# Designing a minibinder for a Hymenobacter YdeI/OmpD-associated protein

The target is a YdeI/OmpD-associated family protein from Hymenobacter.

Target sequence: MESPPFSFRAALVSEGIGDMRIQVVPVPPPVVRALGGQPNQRVLATLNGHPLRRGLLPRADGSRYLLLGQLVCRRLGFRVGDALLVTLAPDPHPDQVDLSDELTEGLDAWPEAAAAFARLTPGRQRGIAYRIDSAKRPETRLQRAMHELEQLARMG

Starting binder: MLKELFELFEKAVFFFIEYFDVEYDDEVNEVVNQYFNNADEKELKEKIKSFLKEMLPDLKEAIEESEDGEDDPDYKGKMRKLAKEVEEILKKFE

In silico complex, binder last:
């Protein structure tokens, strides 16, 4: 298997999970093996040149896939059935979490909250950042950031 | 009951990814791998239960702040149904 980044073509497919539909890009088994096959493998991906950071999610058959979701597909202009040019490389900073300004400033100002935040997994850190960033209004984002910081400080 | 919990876990996580572009990578990979590799059923049930319990307030808050009709006109309905299913299965574990 060649050194990263790996390049291949794959179709965007729709799969069912009960009554839900999800949009996924299958990753060929040779590429999965070359990336190391780690349980928590994160990758830097491009899909038709559009960058994404994702974890490789497992299936029952041992294969892996990238989960996109409808909002990402709409934002990037992808439709189910599209053939995508995919590149993958190991994420050099798999623990890096993109934090909102409100959260970053609050963590800088509140040592107890910062200590608790640092003990969380990257996934939990992303969840907190998402709750703040999903608010459209700046005052709502600030209120959510303060709430999260208060909850974090109590976890000590 | 493990299968039912796992299906709700998947729905909850995928719904967050689909509508908010948010991942719980560490938890997802650990739970999914353990489920398909026949890990200790009792420990896995407790792990999924704990995750769903923690996720439920996040889901409810997202419903309050979300907007219908922009990307999915039944978005709030789907989220409310999911939150109700999580509440119901957590009661079964009490």
């Amino acid at each position: 298997m060649e050194s990263p980044p790996f390049s291949f073509r794959a179709a965007l497919v729709s799969e069912g999970i009960g009554d839900m539909r999800i949009q996924v890009v299958p990753v060929p088994p040779p590429v999965v093996r070359a990336l190391g096959g780690q349980p928590n493998q994160r990758v830097l991906a491009t899909l038709n040149g559009h960058p994404l950071r994702r974890g490789l999610l497992p299936r029952a058959d041992g294969s892996r896939y990238l989960l996109l979701g409808q909002l990402v597909c709409r934002r990037l202009g992808f439709r189910v059935g599209d053939a995508l040019l995919v590149t993958l490389a190991p994420d050099p900073h798999p623990d890096q979490v993109d934090l909102s300004d409100e959260l970053t400033e609050g963590l800088d100002a509140w040592p107890e909250a910062a200590a608790a935040f640092a003990r969380l997994t990257p996934g939990r850190q992303r969840g907190i950042a998402y709750r703040i960033d999903s608010a459209k209004r700046p005052e709502t984002r600030l209120q959510r950031a303060m709430h999260e910081l208060e909850q974090l400080a109590r976890m000590g | 009951m493990l299968k039912e919990l796992f299906e709700l876990f998947e729905k909850a996580v995928f719904f967050f990814i689909e509508y908010f572009d948010v991942e719980y990578d560490d938890e997802v990979n650990e739970v999914v791998n353990q489920y398909f590799n026949n890990a200790d059923e009792k420990e896995l049930k407790e792990k999924i239960k704990s995750f769903l319990k923690e996720m439920l307030p996040d889901l409810k808050e997202a419903i309050e702040e979300s907007e219908d009709g922009e990307d999915d006109p039944d978005y709030k309905g789907k989220m409310r149904k999911l939150a109700k299913e999580v509440e119901e299965i957590l009661k079964k574990f009490e």

All structures and effects on binding here are computed, not measured, and reflect how a structure prediction model judges the interface.

## Trial 1

Q: In the starting binder, our first reference, Lys11 forms a salt bridge with target Asp19, Glu18 hydrogen-bonds to target Gln70, and Asn29 touches target Pro39 and Asn40. What follows from Lys11 to Glu, Glu18 to Phe and Asn29 to Ser?

A: The prediction is about level, so the reference stays. Phe18 lies against target Ile22, Gln23 and Gln70, and Ser29 still touches Asn40, while Glu11 puts a negative charge beside Asp19. Gains and losses may cancel.

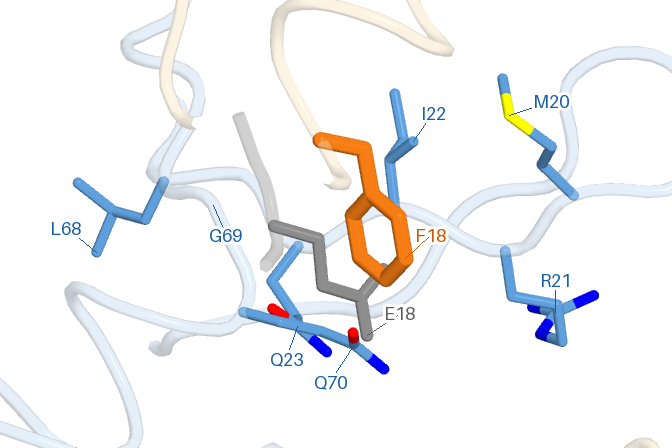
Binder Glu18 to Phe near target Ile22, Gln23 and Gln70, with the old side chain gray, the new one orange and target residues blue. Throughout, dashed lines are the polar contacts of just the one model drawn; some don't hold up in repeat predictions, and the text doesn't count them.

## Trial 2

Q: Binder Phe14 rests on target Ile17, Ile22 and Leu67, binder Glu30 has no steady partner, and binder Glu61 pairs with target Arg131. How do Phe14 to Leu, Glu30 to Tyr and Glu61 to Leu fare?

A: They are disfavored by the calculation. The binder cannot be placed reliably, so the contacts cannot show which substitution is responsible.

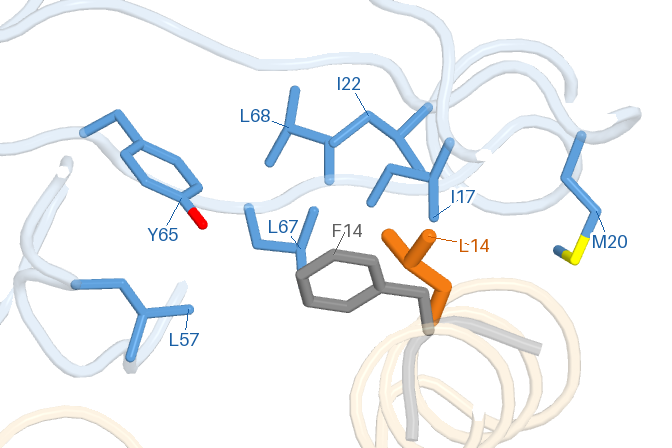
Binder Phe14 to Leu among target Ile17, Ile22, Leu57 and Leu67.

## Trial 3

Q: The binder's Glu23 forms salt bridges with target Arg42 and Arg54, its Phe36 touches target Ala60, and its Glu61 pairs with target Arg131. What about Glu23 to Lys, Phe36 to Arg and Glu61 to Tyr?

A: This variant comes out behind in the prediction, with its position on the target uncertain. A lysine facing two arginines is a plausible cause, though it is not tested alone.

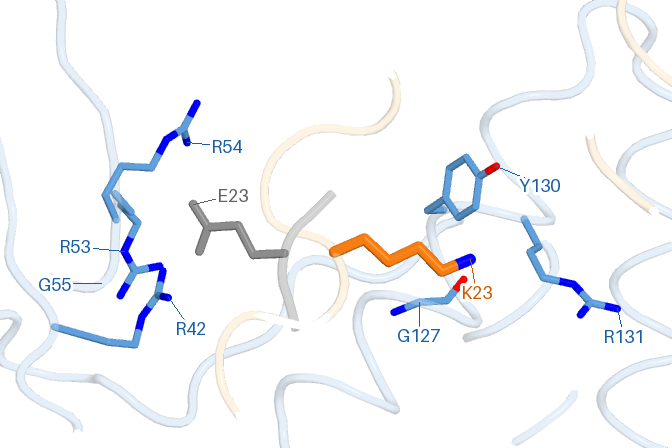
Binder Glu23 to Lys near target Arg42 and Arg54, with the variant laid onto the earlier design's pose.

## Trial 4

Q: Binder Lys11 pairs with target Asp19, binder Phe15 contacts target Met20, and binder Tyr24 leans on target Arg124. What happens with Lys11 to Arg, Phe15 to Tyr and Tyr24 to Arg?

A: The set is predicted to weaken binding, and no dependable complex emerges. Repulsion between the new Arg24 and target Arg124 may contribute.

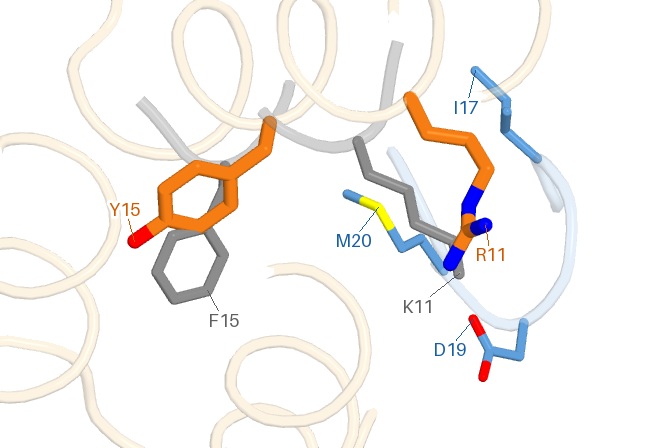
Binder Lys11 to Arg and Phe15 to Tyr beside target Ile17, Asp19 and Met20.

## Trial 5

Q: The binder's Lys11 pairs with target Asp19, its Glu18 meets target Gly69 and Gln70, and its Glu23 bridges target Arg42 and Arg54 from a loop. Where do Lys11 to Glu, Glu18 to Tyr and Glu23 to Asp lead?

A: The calculation strongly favors them, and all three enter the new reference. Tyr18 lies against target Ile22 and Gln70, with a hydrogen bond between its backbone and that of Gln70. Asp23 keeps both arginines and adds target Arg126, while binder Asp25 gains bonds to target Arg54 and the Gly55 backbone.

Glu11 again sits near the like-charged Asp19. Since trial 1 also has Glu11 and a ring at position 18, the difference may lie in how the shorter acid fits among the arginines, but no substitution is isolated.

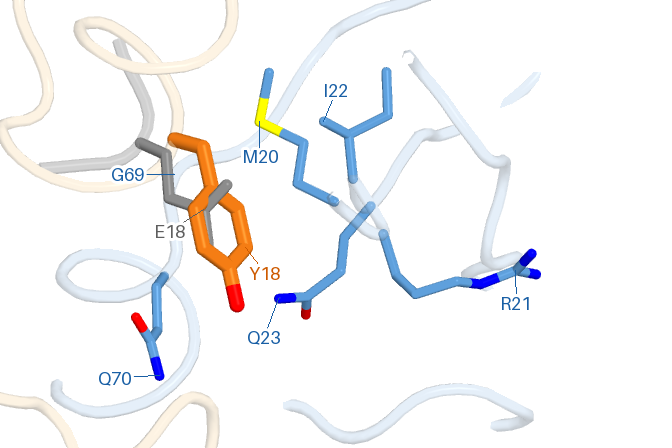
Binder Glu18 to Tyr beside target Ile22, Gly69 and Gln70.

## Trial 6

Q: Binder Asp25, at the start of the second helix, pairs with target Arg54, hydrogen-bonds to the target's Gly55 backbone and touches its Leu57. What does Asp25 to Glu do alone?

A: It falls far behind in the prediction. Glu25 keeps the backbone bond but switches to target Arg42, and binder Asp23 also loses Arg54, although binder Asp21 picks it up. With charge unchanged, the extra methylene group probably upsets the geometry of the salt bridges.

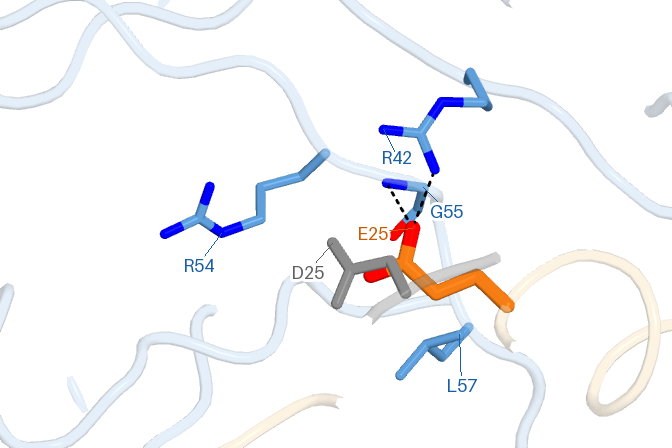
Binder Asp25 to Glu among target Arg42, Arg54, Gly55 and Leu57.

## Trial 7

Q: Binder Asp21, in the loop after the first helix, touches target Leu71 and Val72. How does Asp21 to Ser compare?

A: It is predicted to weaken binding greatly, and the binder has no trustworthy placement. The earlier contacts with Leu71 and Val72 hardly explain this. The acid may help shape the loop or complement the target's nearby arginines.

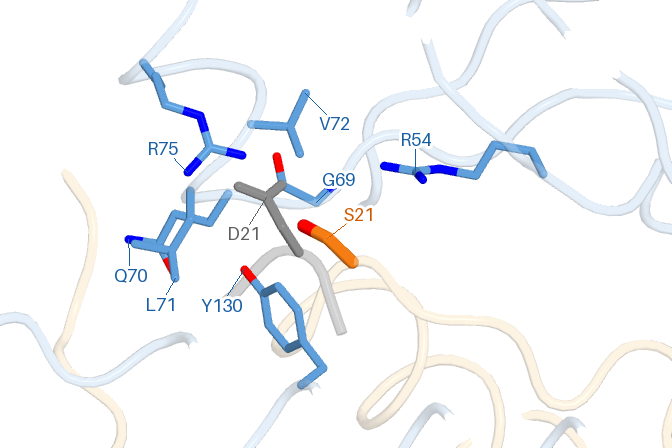
Binder Asp21 to Ser near target Arg54, Leu71 and Val72.

## Trial 8

Q: The binder's Glu10 grazes target Ile17, its Glu27 hydrogen-bonds to the backbone of target Arg124, and its Glu54 forms a salt bridge with that arginine. What comes of Glu10 to Lys, Glu27 to Leu and Glu54 to Asp?

A: The calculation disfavors the combination. Lys10 remains marginal, and neither Leu27 nor Asp54 holds a steady contact. Losing both links to Arg124 is a likely cost: a leucine side chain cannot hydrogen-bond, and aspartate may be too short here.

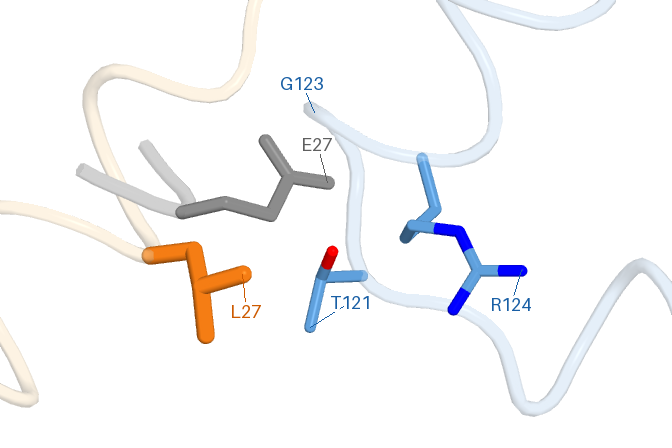
Binder Glu27 to Leu near target Thr121, Gly123 and Arg124.

## Trial 9

Q: Binder Phe36 touches target Arg59 and Ala60, binder Gly69 has no lasting contact, and binder Lys78 bonds to the backbone of target Asp19. What about Phe36 to Lys, Gly69 to Lys and Lys78 to Thr?

A: Predicted binding is essentially unchanged, and none is kept. Lys36 hydrogen-bonds to the Arg59 backbone, Thr78 touches target Met20, and Lys69 finds no partner. The exchanged contacts may be of similar worth.

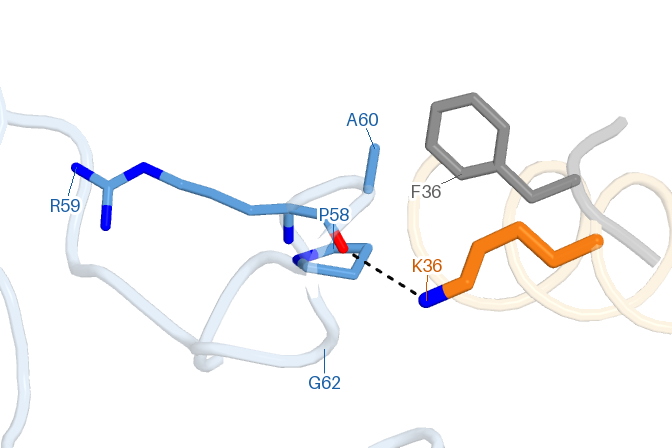
Binder Phe36 to Lys beside target Pro58, Arg59 and Ala60.

## Trial 10

Q: Binder Lys78 reaches from the fourth helix to the backbone of target Asp19. What is the effect of Lys78 to Asn?

A: The calculation shows no clear preference, so the reference keeps its lysine. Asn78 makes no steady target contact, which suggests that this hydrogen bond contributes little.

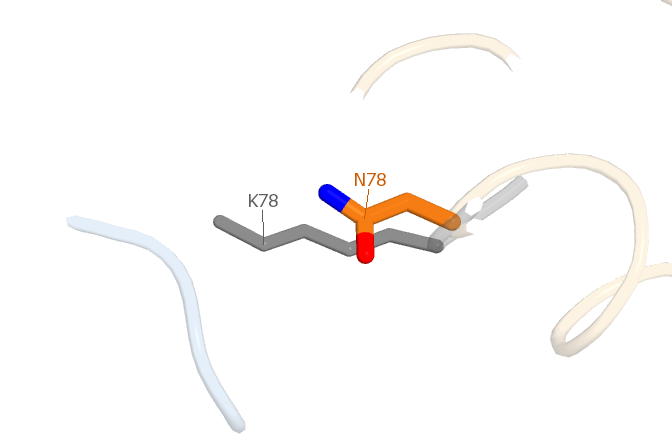
Binder Lys78 to Asn, with the old binder laid onto the new pose and no target residue close enough to draw.

## Trial 11

Q: The binder's Phe15 contacts target Met20, its Tyr18 lies on target Ile22 and Gln70, and its Val28 meets target Leu57. How do Phe15 to Leu, Tyr18 to His and Val28 to Ser fare?

A: They are strongly disfavored, and the calculation yields no reliable arrangement of the two proteins. Each new side chain is smaller or more polar, so their combined loss of nonpolar surface may be the cause.

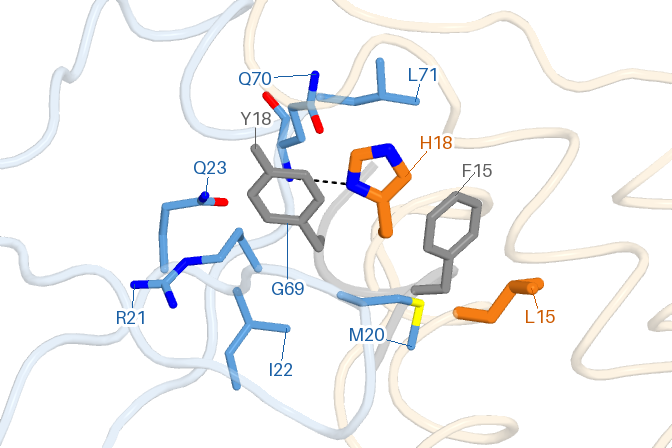
Binder Tyr18 to His and Phe15 to Leu near target Met20, Ile22 and Gln70.

## Trial 12

Q: Binder Phe20 touches target Tyr130, binder Asp21 touches target Leu71 and Val72, and binder Asp25 pairs with target Arg54. What follows from Phe20 to Trp, Asp21 to Ile and Asp25 to Tyr?

A: The variant comes out far behind in the prediction. Trp20 spreads across target Arg54, Leu71, Val72 and Tyr130, Ile21 makes only glancing contact, and Tyr25 bonds to the target backbone at Gln41 and Leu56. Binder positions 23 and 25 both lose their salt bridges to Arg54, and added bulk apparently cannot compensate.

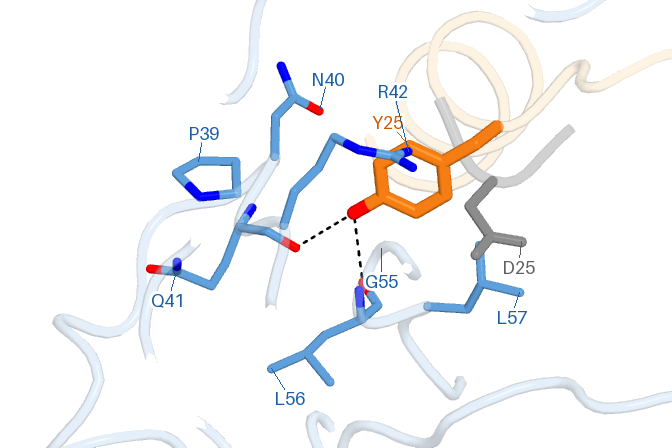
Binder Asp25 to Tyr among target Asn40, Gln41, Gly55, Leu56 and Leu57.

## Trial 13

Q: Binder Asp25 engages target Arg54, Gly55 and Leu57. What if Asp25 to Tyr is the only substitution?

A: Binding is predicted to weaken. Tyr25 touches the same residues and hydrogen-bonds to Arg54, but the salt bridge and the Gly55 backbone bond are gone. Binder Asp23 also lets go of Arg54. Together with trial 6, this suggests that both charge and length matter here.

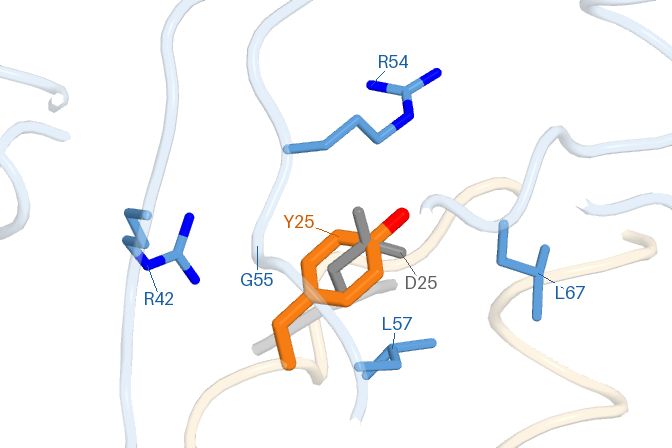
Binder Asp25 to Tyr beside target Arg54, Gly55 and Leu57.

## Trial 14

Q: The binder's Glu11 sits near target Asp19, its Phe20 touches target Tyr130, and its Asp25 pairs with target Arg54. Where do Glu11 to Lys, Phe20 to Leu and Asp25 to Glu lead?

A: The prediction puts them far behind. Lys11 restores the salt bridge to Asp19, but Leu20 only brushes target Arg131, and Glu25 turns to target Arg42. The rearrangement resembles trial 6, so Glu25 could account for much of the loss.

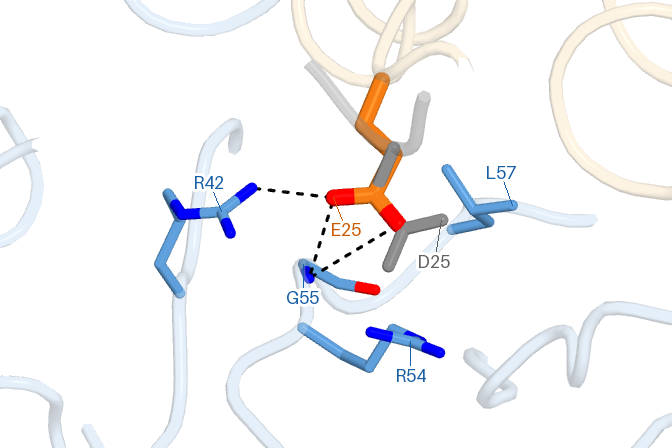
Binder Asp25 to Glu near target Arg42, Arg54 and Gly55.

## Trial 15

Q: Binder Phe14, in the first helix, covers a nonpolar patch of target Ile17, Ile22, Leu57 and Leu67. What does Phe14 to Leu do alone?

A: It is predicted to strengthen binding, and the variant becomes the reference. Leu14 keeps Ile17 and Leu67, which binder Glu11 and Tyr18 now also touch, respectively. The smaller side chain may let its neighbors settle closer. The same substitution is part of the disfavored set in trial 2, on an earlier reference, so a group's result need not apply to each member.

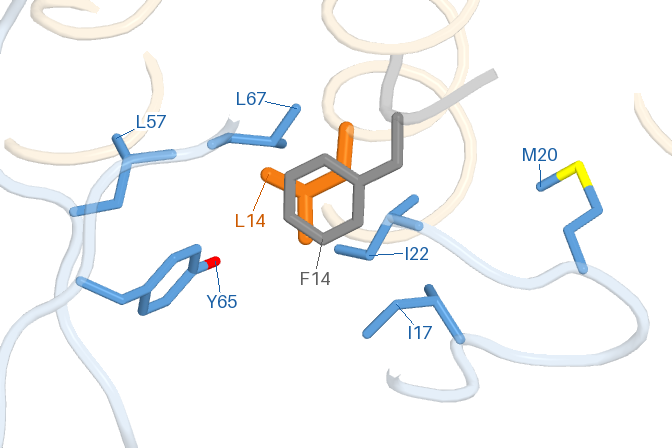
Binder Phe14 to Leu against target Ile17, Ile22, Leu57 and Leu67.

## Trial 16

Q: Binder Tyr19 touches target Gln70, binder Asn29 hydrogen-bonds to target Asn40, Arg64 and the Leu56 backbone, and binder Phe36 contacts target Ala60. What about Tyr19 to Phe, Asn29 to Ser and Phe36 to Asn?

A: They come out ahead in the prediction and all join the reference. Phe19 adds target Met20, Ser29 keeps the Leu56 bond, and Asn36 bonds to the backbone of target Arg59. Binder Phe15 also gains target Ile17 and Ile22, and binder Phe16 reaches target Tyr130. Closer nonpolar contact may explain the gain, but no single substitution can take the credit.

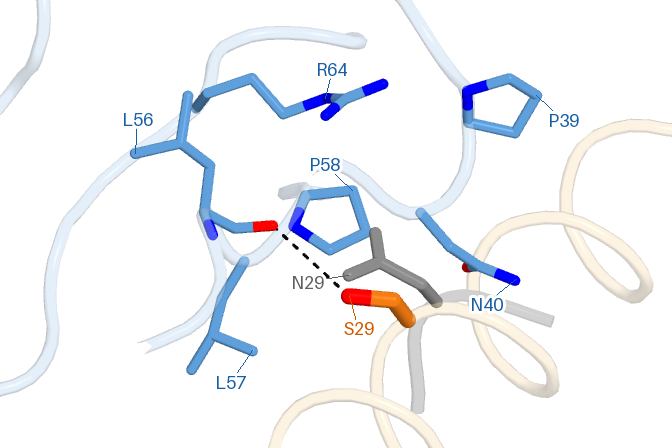
Binder Asn29 to Ser among target Asn40, Leu56, Pro58 and Arg64.

## Trial 17

Q: Binder Glu7 has no steady partner, while binder Asp21 and Asp25 both now pair with target Arg54. How do Glu7 to Asp, Asp21 to Gly and Asp25 to Glu compare?

A: The calculation strongly disfavors them. Asp7 stays unengaged, Gly21 merely skims the target, and Glu25 shifts to target Arg42. Giving up both bridges to Arg54 probably matters, and binder Phe15 and Phe16 lose their recently gained contacts too.

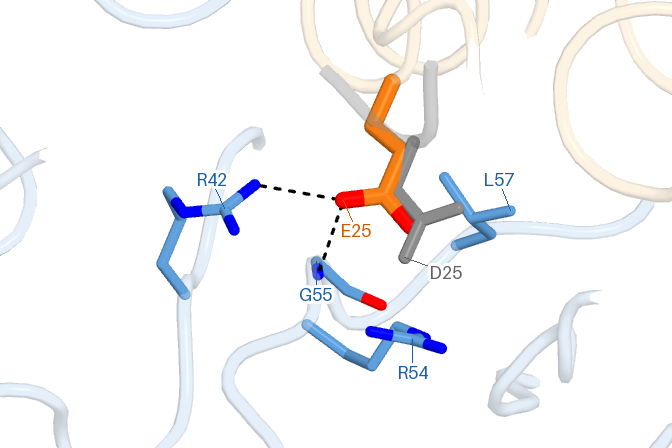
Binder Asp25 to Glu beside target Arg42, Arg54 and Leu57.

## Trial 18

Q: The binder's Glu10 has no lasting contact, its Phe16 touches target Tyr130, and its Asp25 pairs with target Arg54. What happens with Glu10 to Leu, Phe16 to Leu and Asp25 to Glu?

A: A large weakening of binding is predicted. Leu10 scarcely reaches target Ile17, Leu16 loses Tyr130, and Glu25 again moves its salt bridge to target Arg42. Trial 6 makes Glu25 the leading suspect, though the lost ring may add to the cost.

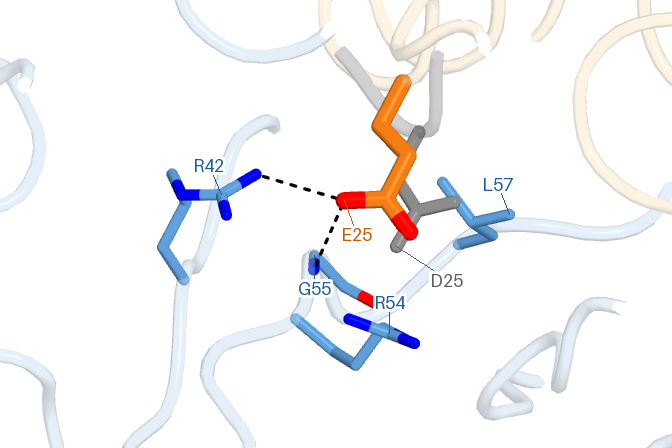
Binder Asp25 to Glu with target Arg42, Arg54, Gly55 and Leu57.

## What the predictions favor

The best design is the reference from trial 16, which comes out far ahead of the start with a confidently predicted interface. It carries Lys11 to Glu, Phe14 to Leu, Glu18 to Tyr, Tyr19 to Phe, Glu23 to Asp, Asn29 to Ser and Phe36 to Asn.

Final binder: MLKELFELFEEAVLFFIYFFDVDYDDEVSEVVNQYNNNADEKELKEKIKSFLKEMLPDLKEAIEESEDGEDDPDYKGKMRKLAKEVEEILKKFE

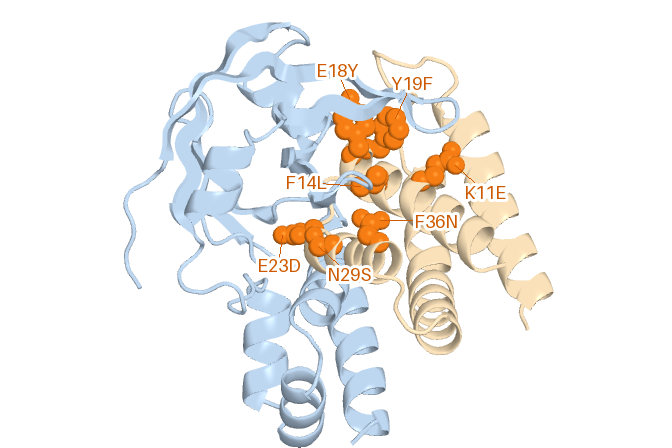
The whole final complex, with the target pale blue, the binder pale orange and side chains that differ from the start as orange spheres.

Above all, the predictions favor short acids at binder positions 21, 23 and 25, facing the target's cluster of Arg42, Arg54 and Arg126. Single substitutions support Asp21 and Asp25, while the evidence for Asp23 comes from a group. Farther out, binder Glu54, Asp58, Glu61 and Glu65 complement target Arg124, Arg131 and Arg144, though none is tested alone.

They also favor a nonpolar face on the binder's first helix, with leucine at 14 and aromatic rings at 15, 18 and 19, covering target Ile17, Met20, Ile22 and Leu67. On the second helix, binder Val28 meets target Leu57, and small polar residues at 29 and 36 bond to the target backbone. Binder position 78 appears tolerant.

The substitutions to avoid are those that lengthen or replace binder Asp25 or remove the acid at 21. On the less certain evidence of grouped substitutions, the predictions also discourage positive charge at binder positions 23 and 24, breaking the links to target Arg124, and trimming binder positions 15, 18 and 28 together.